Mutating a minibinder against an Atopomonas polyketide cyclase

Target sequence: MPCPEGFIRIHSQAEIACSPAELFHYVTTPARWKEWHHSSLRTGPGAEQPLGVGARFEEDIRAGAVNAHLHWHVDHVQPEQCWIARADGTLGIELTLRYDFTNAPNGVLFQRTLDYRSRHPLLHWLHRLVLRHKVEKESAQALRELQKQIAQGMHR

Starting binder sequence: NDEDEEDEEDLERIIAAARIAQPVGRRILAALRRAARRNGASPAARQEIADYEELLEMVKNMLEHYTEELAEVRERMRRNQ

Backbone model:
Amino acid sequence: MPCPEGFIRIHSQAEIACSPAELFHYVTTPARWKEWHHSSLRTGPGAEQPLGVGARFEEDIRAGAVNAHLHWHVDHVQPEQCWIARADGTLGIELTLRYDFTNAPNGVLFQRTLDYRSRHPLLHWLHRLVLRHKVEKESAQALRELQKQIAQGMHR
Amino acid sequence: NDEDEEDEEDLERIIAAARIAQPVGRRILAALRRAARRNGASPAARQEIADYEELLEMVKNMLEHYTEELAEVRERMRRNQ
């Protein structure tokens, strides 16, 4: 899937030692994102189970010194293969979050692709220049924490 | 250690960029406010002013937060030499 023009792409991946069904169930439950993606502070009601197409929910995030409130909707689901959600939020932030799940010898290859921009030009400039590096580090750290949570059985 | 040195460098770059963004944003906001006083403010103009006000508050918070974090990283590096 090509990155839309004018968007910043952050891609991370990791092999996760669990079944595709277990991983899919865990990462598509946004109320549980804070357990492995620490920029996610909380979600509004209705995100306590795996979410399918057309589901909507709210999320508060804190990434460094930047707070945002996001309005999400789930756009596409192929069970245990693909999950896509989009959001709009604070200061014209727009994002698309894509999860891909591929069989691997010892579990699942989990790929997380975040495409985002701000419609506010100065904020977008700050992201292109410096803030994307923070987002990249947080995204990679999140996948390491996800591996840890799964290995400890905390996803159940 | 190498992680602290990388963090220091990243923080320095963020602070420098925020210091450029701050006067740029202030100048744009002032121009938007002058235009609104002269011509009256449409709903779109009022929203743009509000967006720049919110952005400048965010940049101020970035400068405060990352300056404090940079000091903490530097103190940690000094203690661990």
């Amino acid at each position: 899937m090509p990155c839309p023009e004018g968007f910043i792409r952050i891609h991370s991946q990791a092999e996760i030692a669990c079944s595709p069904a277990e991983l899919f169930h865990y990462v598509t439950t946004p109320a549980r994102w804070k357990e492995w993606h620490h920029s996610s502070l909380r979600t509004g009601p209705g995100a306590e189970q795996p979410l399918g197409v057309g589901a909507r929910f709210e999320e508060d995030i804190r990434a460094g010194a930047v707070n945002a409130h996001l309005h999400w909707h789930v756009d596409h689901v192929q069970p245990e293969q693909c999950w896509i959600a989009r959001a709009d939020g604070t200061l014209g932030i727009e994002l698309t979050l894509r999860y891909d799940f591929t069989n691997a010898p010892n579990g699942v290859l989990f790929q997380r692709t975040l495409d985002y921009r701000s419609r506010h030009p100065l904020l977008h400039w700050l992201h292109r220049l410096v803030l994307r590096h923070k987002v990249e580090k947080e995204s990679a750290q999140a996948l390491r924490e996800l591996q840890k949570q799964i290995a400890q059985g905390m996803h159940r | 250690n190498d992680e602290d040195e990388e963090d220091e460098e990243d923080l320095e770059r963020i602070i420098a960029a925020a210091r450029i963004a701050q006067p740029v944003g202030r100048r744009i906001l002032a121009a938007l406010r002058r235009a609104a006083r002269r011509n009256g403010a449409s709903p779109a103009a009022r929203q743009e002013i509000a967006d720049y006000e919110e952005l400048l508050e965010m940049v101020k918070n970035m400068l405060e937060h990352y300056t404090e974090e940079l000091a903490e990283v530097r103190e940690r590096m000094r203690r661990n030499q």

The target is an Atopomonas protein of the polyketide cyclase/dehydrase and lipid transport family, or possibly one domain of it. Its site centres on a hydrophobic helical surface formed by Leu122, Leu123, Trp125, Leu126, Val130 and Leu131. Ala65, Val66, Leu91 and His120 adjoin this surface, and Lys134 and Lys137 add positive charge at one end. The 81-residue binder meets the site with its first and second helices.

All structures and binding effects described here are computed, not measured. Mutations are always in the binder, and each variant is made from and compared with the running best, initially the starting binder.

1. Binder Ala17, in the first helix, packs against target Trp125 and Val130. Does A17L reduce affinity for the target? Prediction: Yes, affinity seems to fall sharply. Leucine keeps Val130 and reaches Leu129 but loses Trp125, while binder Ile20 and Ala21 come away from target Trp125 and Leu126. The larger side chain probably props apart closely fitted helices. Ala17 stays.

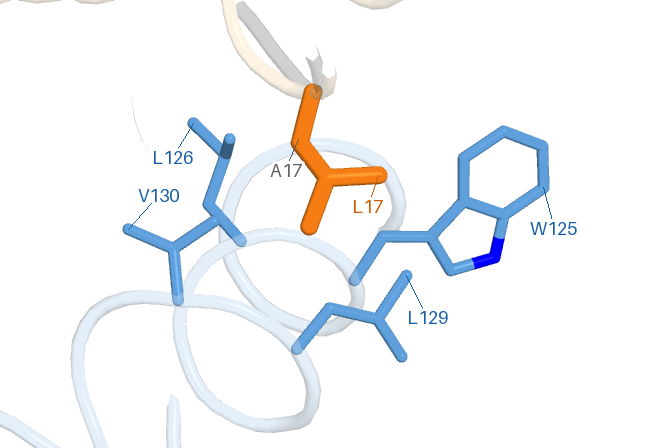
A17L beside target Trp125, Leu126, Leu129 and Val130, with the old side chain gray, the new one orange and target residues blue. Throughout, dashed lines are the polar contacts of just the one model drawn; the description keeps to bonds found in a majority of the models.

2. Binder Glu54, in the second helix, lies against target Leu91. Which direction does binding move with E54L? Prediction: Upward. Leucine keeps that contact, and binder Asp51 and Met58 now also meet Leu91, although Met58 leaves target Leu123. A hydrocarbon side chain likely suits this greasy loop residue better than a carboxylate does. E54L enters the running best.

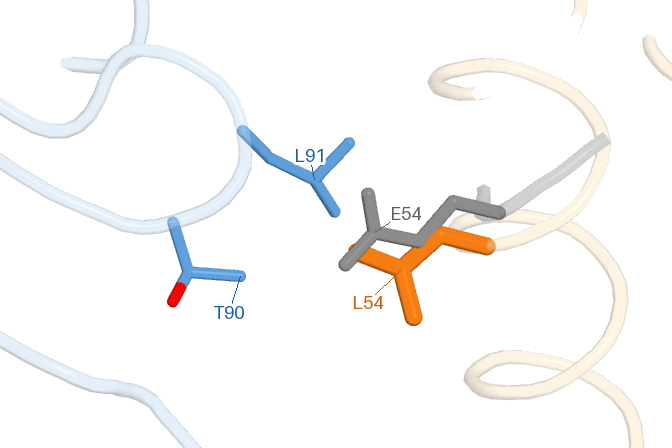
E54L with target Thr90 and Leu91.

3. Binder Gly25, in the first helix, and Val59, in the second, only graze target Leu122 and Leu126, respectively. Would G25Y with V59F be a gain or a loss for binding? Prediction: A large loss. Each ring packs on its neighbouring leucine, but binder Ala17, Ile20 and Ala21 lose contacts with target Val130, Trp125 and Leu126. The added bulk seems to displace the first helix, though neither mutation can be blamed individually. Both are dropped.

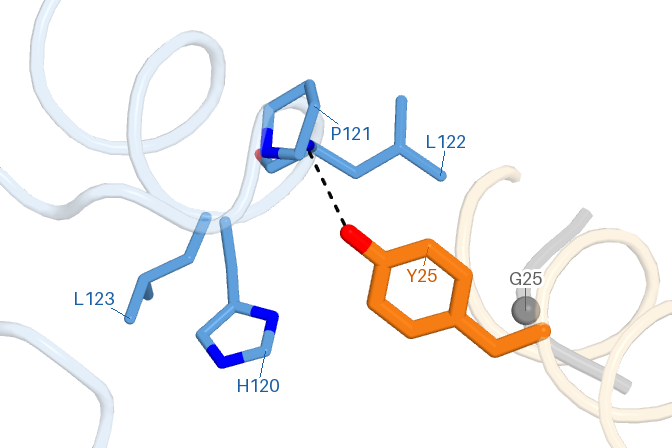
G25Y with target His120, Pro121, Leu122 and Leu123.

4. In the binder's first helix, Leu11 brushes target Lys134 and Arg13 brushes target Val130. Does L11D with R13A reduce affinity? Prediction: No, affinity seems to increase. Asp11 forms a salt bridge with Lys134, while Ala13 remains marginal. The new charge pair is a plausible cause, but removing an arginine near a positive patch could also help, and their effects are not separated. Both join the running best.

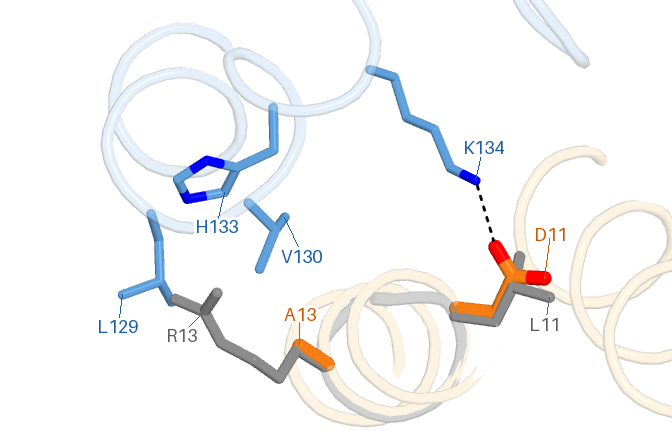
L11D and R13A with target Leu129, Val130, His133 and Lys134.

5. Binder Tyr52, in the second helix, rests on target His120. Which direction does binding move with Y52M? Prediction: Nowhere; it stays about flat. Methionine also packs on His120, suggesting that this contact needs neither a ring nor a hydroxyl. The running best keeps Tyr52.

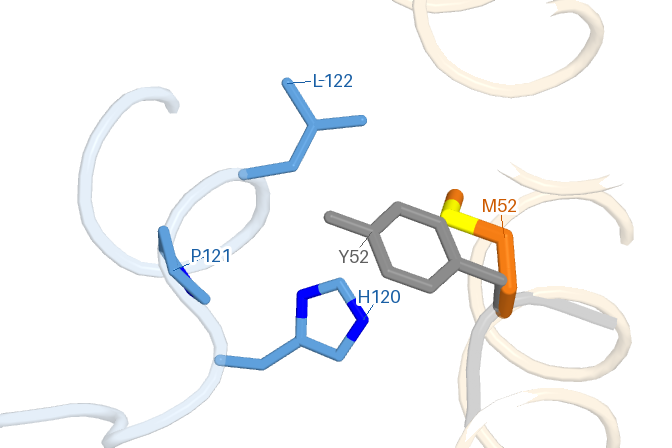
Y52M with target His120, Pro121 and Leu122.

6. In the binder's first helix, Ala13 and Ala18 make only glancing contact with target Val130 and Leu126, respectively. Would A13S with A18G be a gain or a loss? Prediction: Neither one. Serine and glycine remain just as peripheral, so these small changes probably disturb little that matters. Both alanines stay.

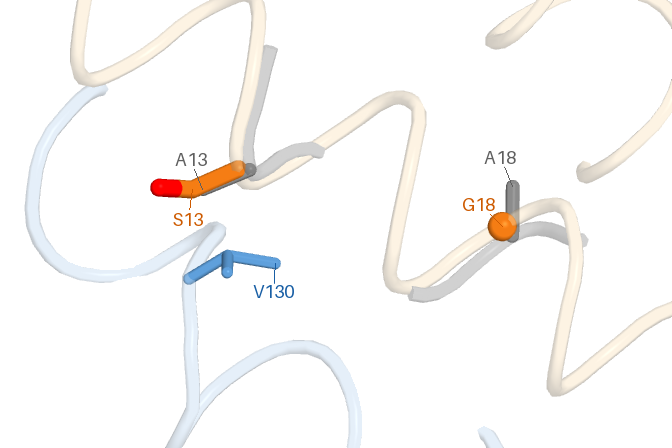
A13S and A18G with target Val130.

7. Binder Asp51, in the second helix, sits against target Leu91. Does D51E reduce affinity? Prediction: No, affinity seems steady. Glutamate preserves both the contact and the negative charge, and its extra length is apparently tolerated. Asp51 is retained.

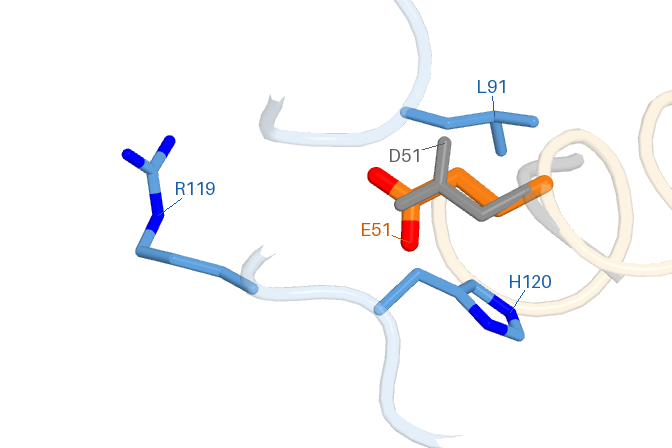
D51E with target Leu91, Arg119 and His120.

8. The same binder Asp51, against target Leu91, next becomes leucine. Which direction does binding move with D51L? Prediction: Steeply downward. Leu51 only skims Leu91 and target His120, and contacts elsewhere are unchanged. Packing alone hardly explains so large a fall. The acid may be favoured by the target's nearby Arg119 and His120, though no salt bridge appears. The mutation is discarded.

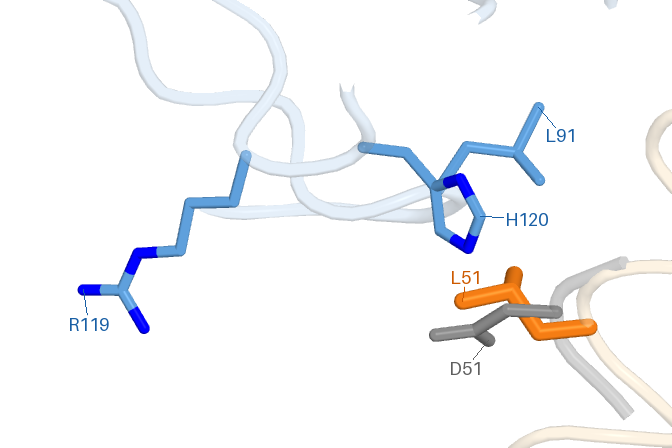
D51L with target Leu91, Arg119 and His120.

9. Binder Asp7, early in the first helix, forms a salt bridge with target Lys137. Would D7E be a gain or a loss? Prediction: Neither one. Glutamate gives up the bridge and lies loosely near target Lys134 and Lys137. Perhaps negative charge in this neighbourhood is enough without an exact pairing. Asp7 stays.

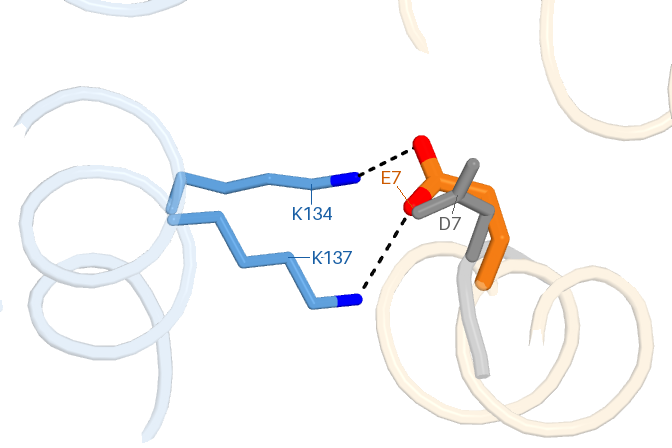
D7E with target Lys134 and Lys137.

10. Binder Leu55, in the second helix, packs against target His120, Leu122 and Leu123. Does L55F reduce affinity? Prediction: No, affinity seems to rise. Phenylalanine keeps these partners and extends to target Leu126. Binder Val24 and Tyr52 now meet Leu122 as Ala21 leaves it. The broader ring probably fills this hydrophobic patch more completely. L55F is carried forward.

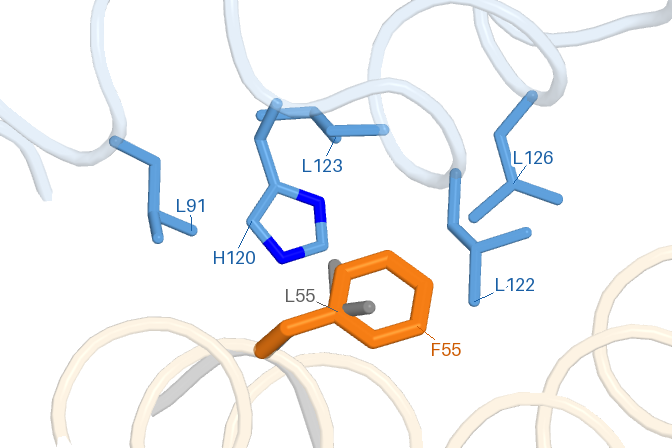
L55F with target Leu91, His120, Leu122, Leu123 and Leu126.

11. Binder Asp7 pairs with target Lys137, and binder Asp51 touches target Leu91. Which direction does binding move with D7Y and D51Y together? Prediction: Far downward. The salt bridge disappears, Tyr7 merely brushes target Lys134, and Tyr51 sits loosely by Leu91 and His120. Losing the acid at 51 could be sufficient, as D51L suggests, but the share of D7Y is unknown. Neither is kept.

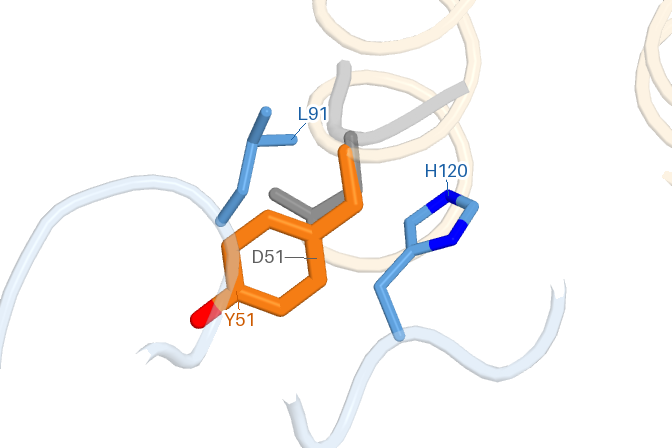
D51Y with target Leu91 and His120.

12. In the binder's second helix, Asp51 touches target Leu91, and Met58 packs on target Val66 and Leu91. Would D51E with M58Q be a gain or a loss? Prediction: Neither one. Glu51 keeps its contact, while Gln58 trades hydrophobic packing for a hydrogen bond to the backbone of target Asn67. Binder Tyr66 also gains one, to the backbone of target Gly64. These bonds may offset the lost packing. The running best is unchanged.

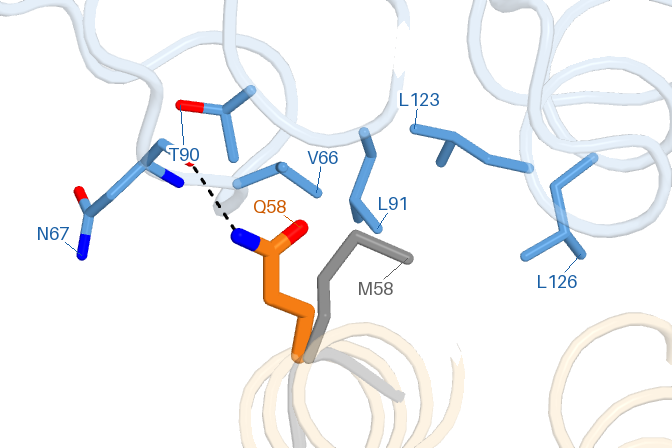
M58Q with target Val66, Asn67, Thr90, Leu91, Leu123 and Leu126.

13. Binder Asp51 still rests on target Leu91. Does D51I reduce affinity? Prediction: Yes, affinity seems to drop greatly. Isoleucine packs on target His120 instead, while binder Tyr52 and Met62 lose target Leu122 and Val66. Since leucine also fares badly and glutamate holds level, the missing charge is a likelier cause than one particular shape. Asp51 remains.

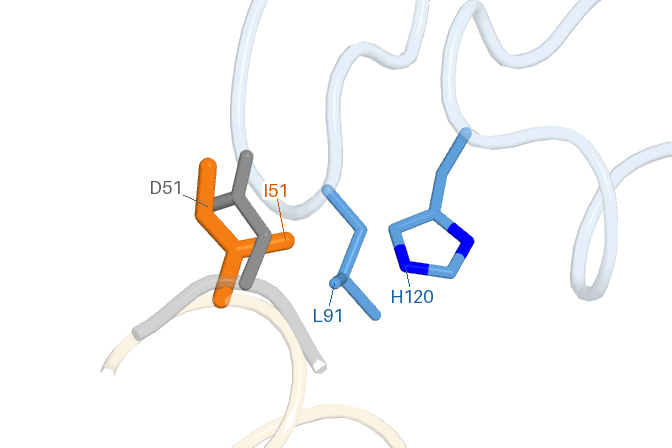
D51I with target Leu91 and His120.

14. Binder Tyr52 contacts target His120 and Leu122, and binder Phe55 covers both, along with Leu123 and Leu126. Which direction does binding move with Y52G and F55V? Prediction: Downward. Gly52 has no lasting contact, and Val55 picks up target Leu91 but no longer reaches Leu123 or Leu126. The patch is probably left underfilled, and glycine may also loosen the helix. Either mutation could contribute, and both are dropped.

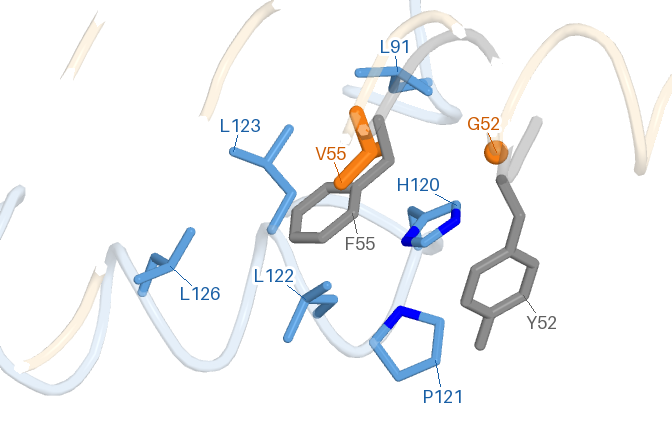
Y52G and F55V with target Leu91, His120, Pro121, Leu122, Leu123 and Leu126.

15. Binder Ile28, in the first helix, just reaches target Leu122. Would I28T be a gain or a loss? Prediction: Neither one. Threonine makes no persistent contact with the target, which suggests that the original touch contributes little. Ile28 stays.

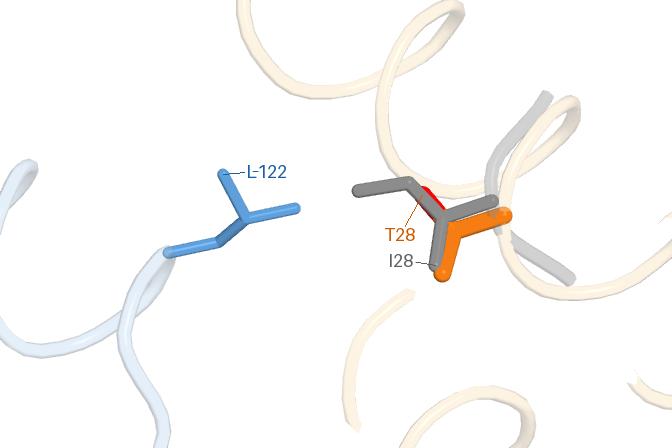
I28T with target Leu122.

16. Binder Asp51 and Met58 both touch target Leu91, and Met58 also meets target Val66. Does D51I with M58F reduce affinity? Prediction: Yes, affinity seems to decrease markedly. Ile51 again shifts to target His120. Phe58 keeps methionine's partners and adds target Leu123 and Leu131, but this does not rescue the variant. D51I alone is already very costly, so the value of M58F itself remains open. Neither is adopted.

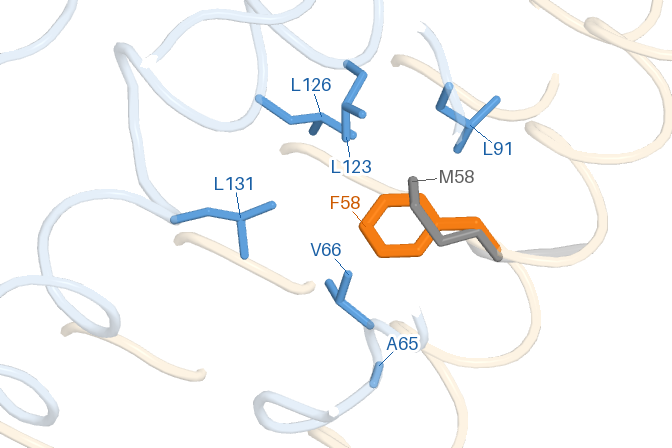
M58F with target Ala65, Val66, Leu91, Leu123, Leu126 and Leu131.

17. Binder Glu6, in the first helix, now only grazes target Lys137, while binder Met58 packs on target Val66 and Leu91. Which direction does binding move with E6N and M58Q? Prediction: Nowhere; it holds roughly level. Asn6 stays peripheral, and binder Gln58 and Tyr66 again bond to the target backbone at Asn67 and Gly64. The exchange of packing for hydrogen bonds once more looks about even. Glu6 and Met58 are retained.

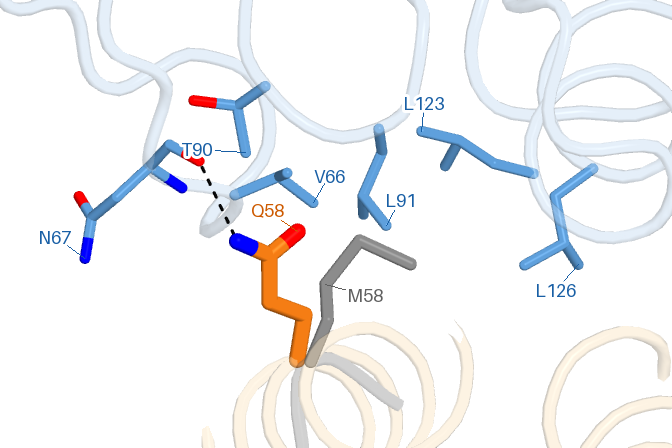
M58Q with target Val66, Asn67, Thr90, Leu91, Leu123 and Leu126.

18. With Phe55 beside it, binder Tyr52 touches target Leu122 as well as His120. Would Y52M be a gain or a loss in this setting? Prediction: Neither one. Methionine preserves both contacts, so a long, flexible hydrophobic side chain seems to serve as well as the ring. Tyr52 stays.

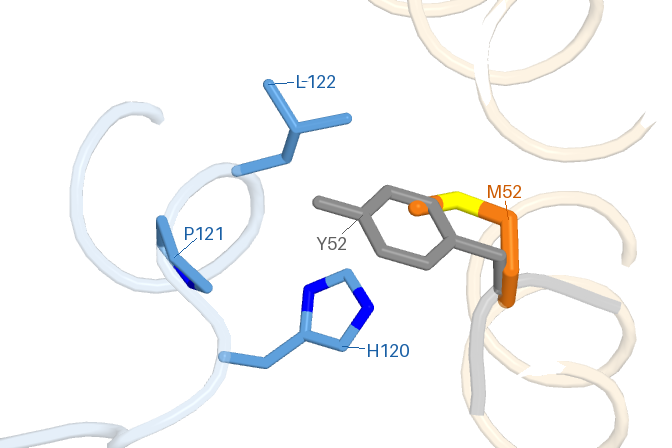
Y52M with target His120, Pro121 and Leu122.

The overall best is variant 10, which carries L11D, R13A, E54L and L55F. It is predicted to bind far better than the starting binder, with a confidently modelled interface.

Final binder sequence: NDEDEEDEEDDEAIIAAARIAQPVGRRILAALRRAARRNGASPAARQEIADYELFLEMVKNMLEHYTEELAEVRERMRRNQ

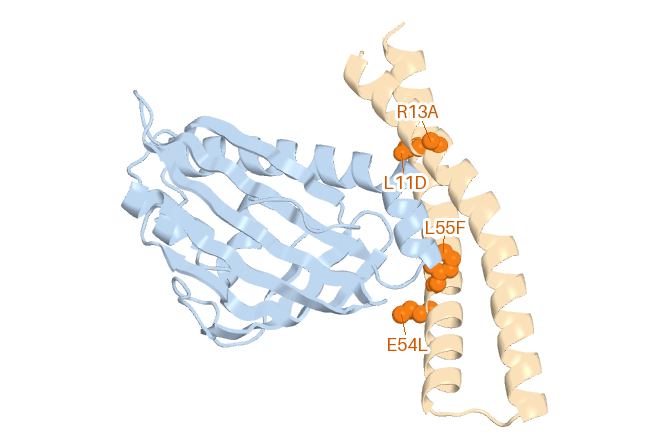
The whole final complex, with the target pale blue, the binder pale orange and side chains that differ from the start shown as orange spheres.

The predictions favor a closely fitted hydrophobic centre with acids at its edges. On the binder's second helix, they favor phenylalanine at 55 against the target's leucine cluster, leucine at 54 against target Leu91, and tyrosine or methionine at 52 against target His120. Binder Met58 and Met62 extend the packing toward target Val66, although glutamine is tolerated at 58. On the first helix, Ile14, Ala17, Ile20, Ala21 and Val24 line the target's helical surface, with alanine much preferred to leucine at 17.

At the edges, the predictions favor aspartate or glutamate at binder position 51. In the best design, binder Asp7 and Asp10 pair with target Lys137, and Asp11 and Glu69 with target Lys134, though the gain from Asp11 is seen only together with Ala13. The changes to avoid, on these predictions, are hydrophobic replacements at 51, extra bulk at 17, aromatic rings at 25 and 59 together, and shrinking 52 and 55 together.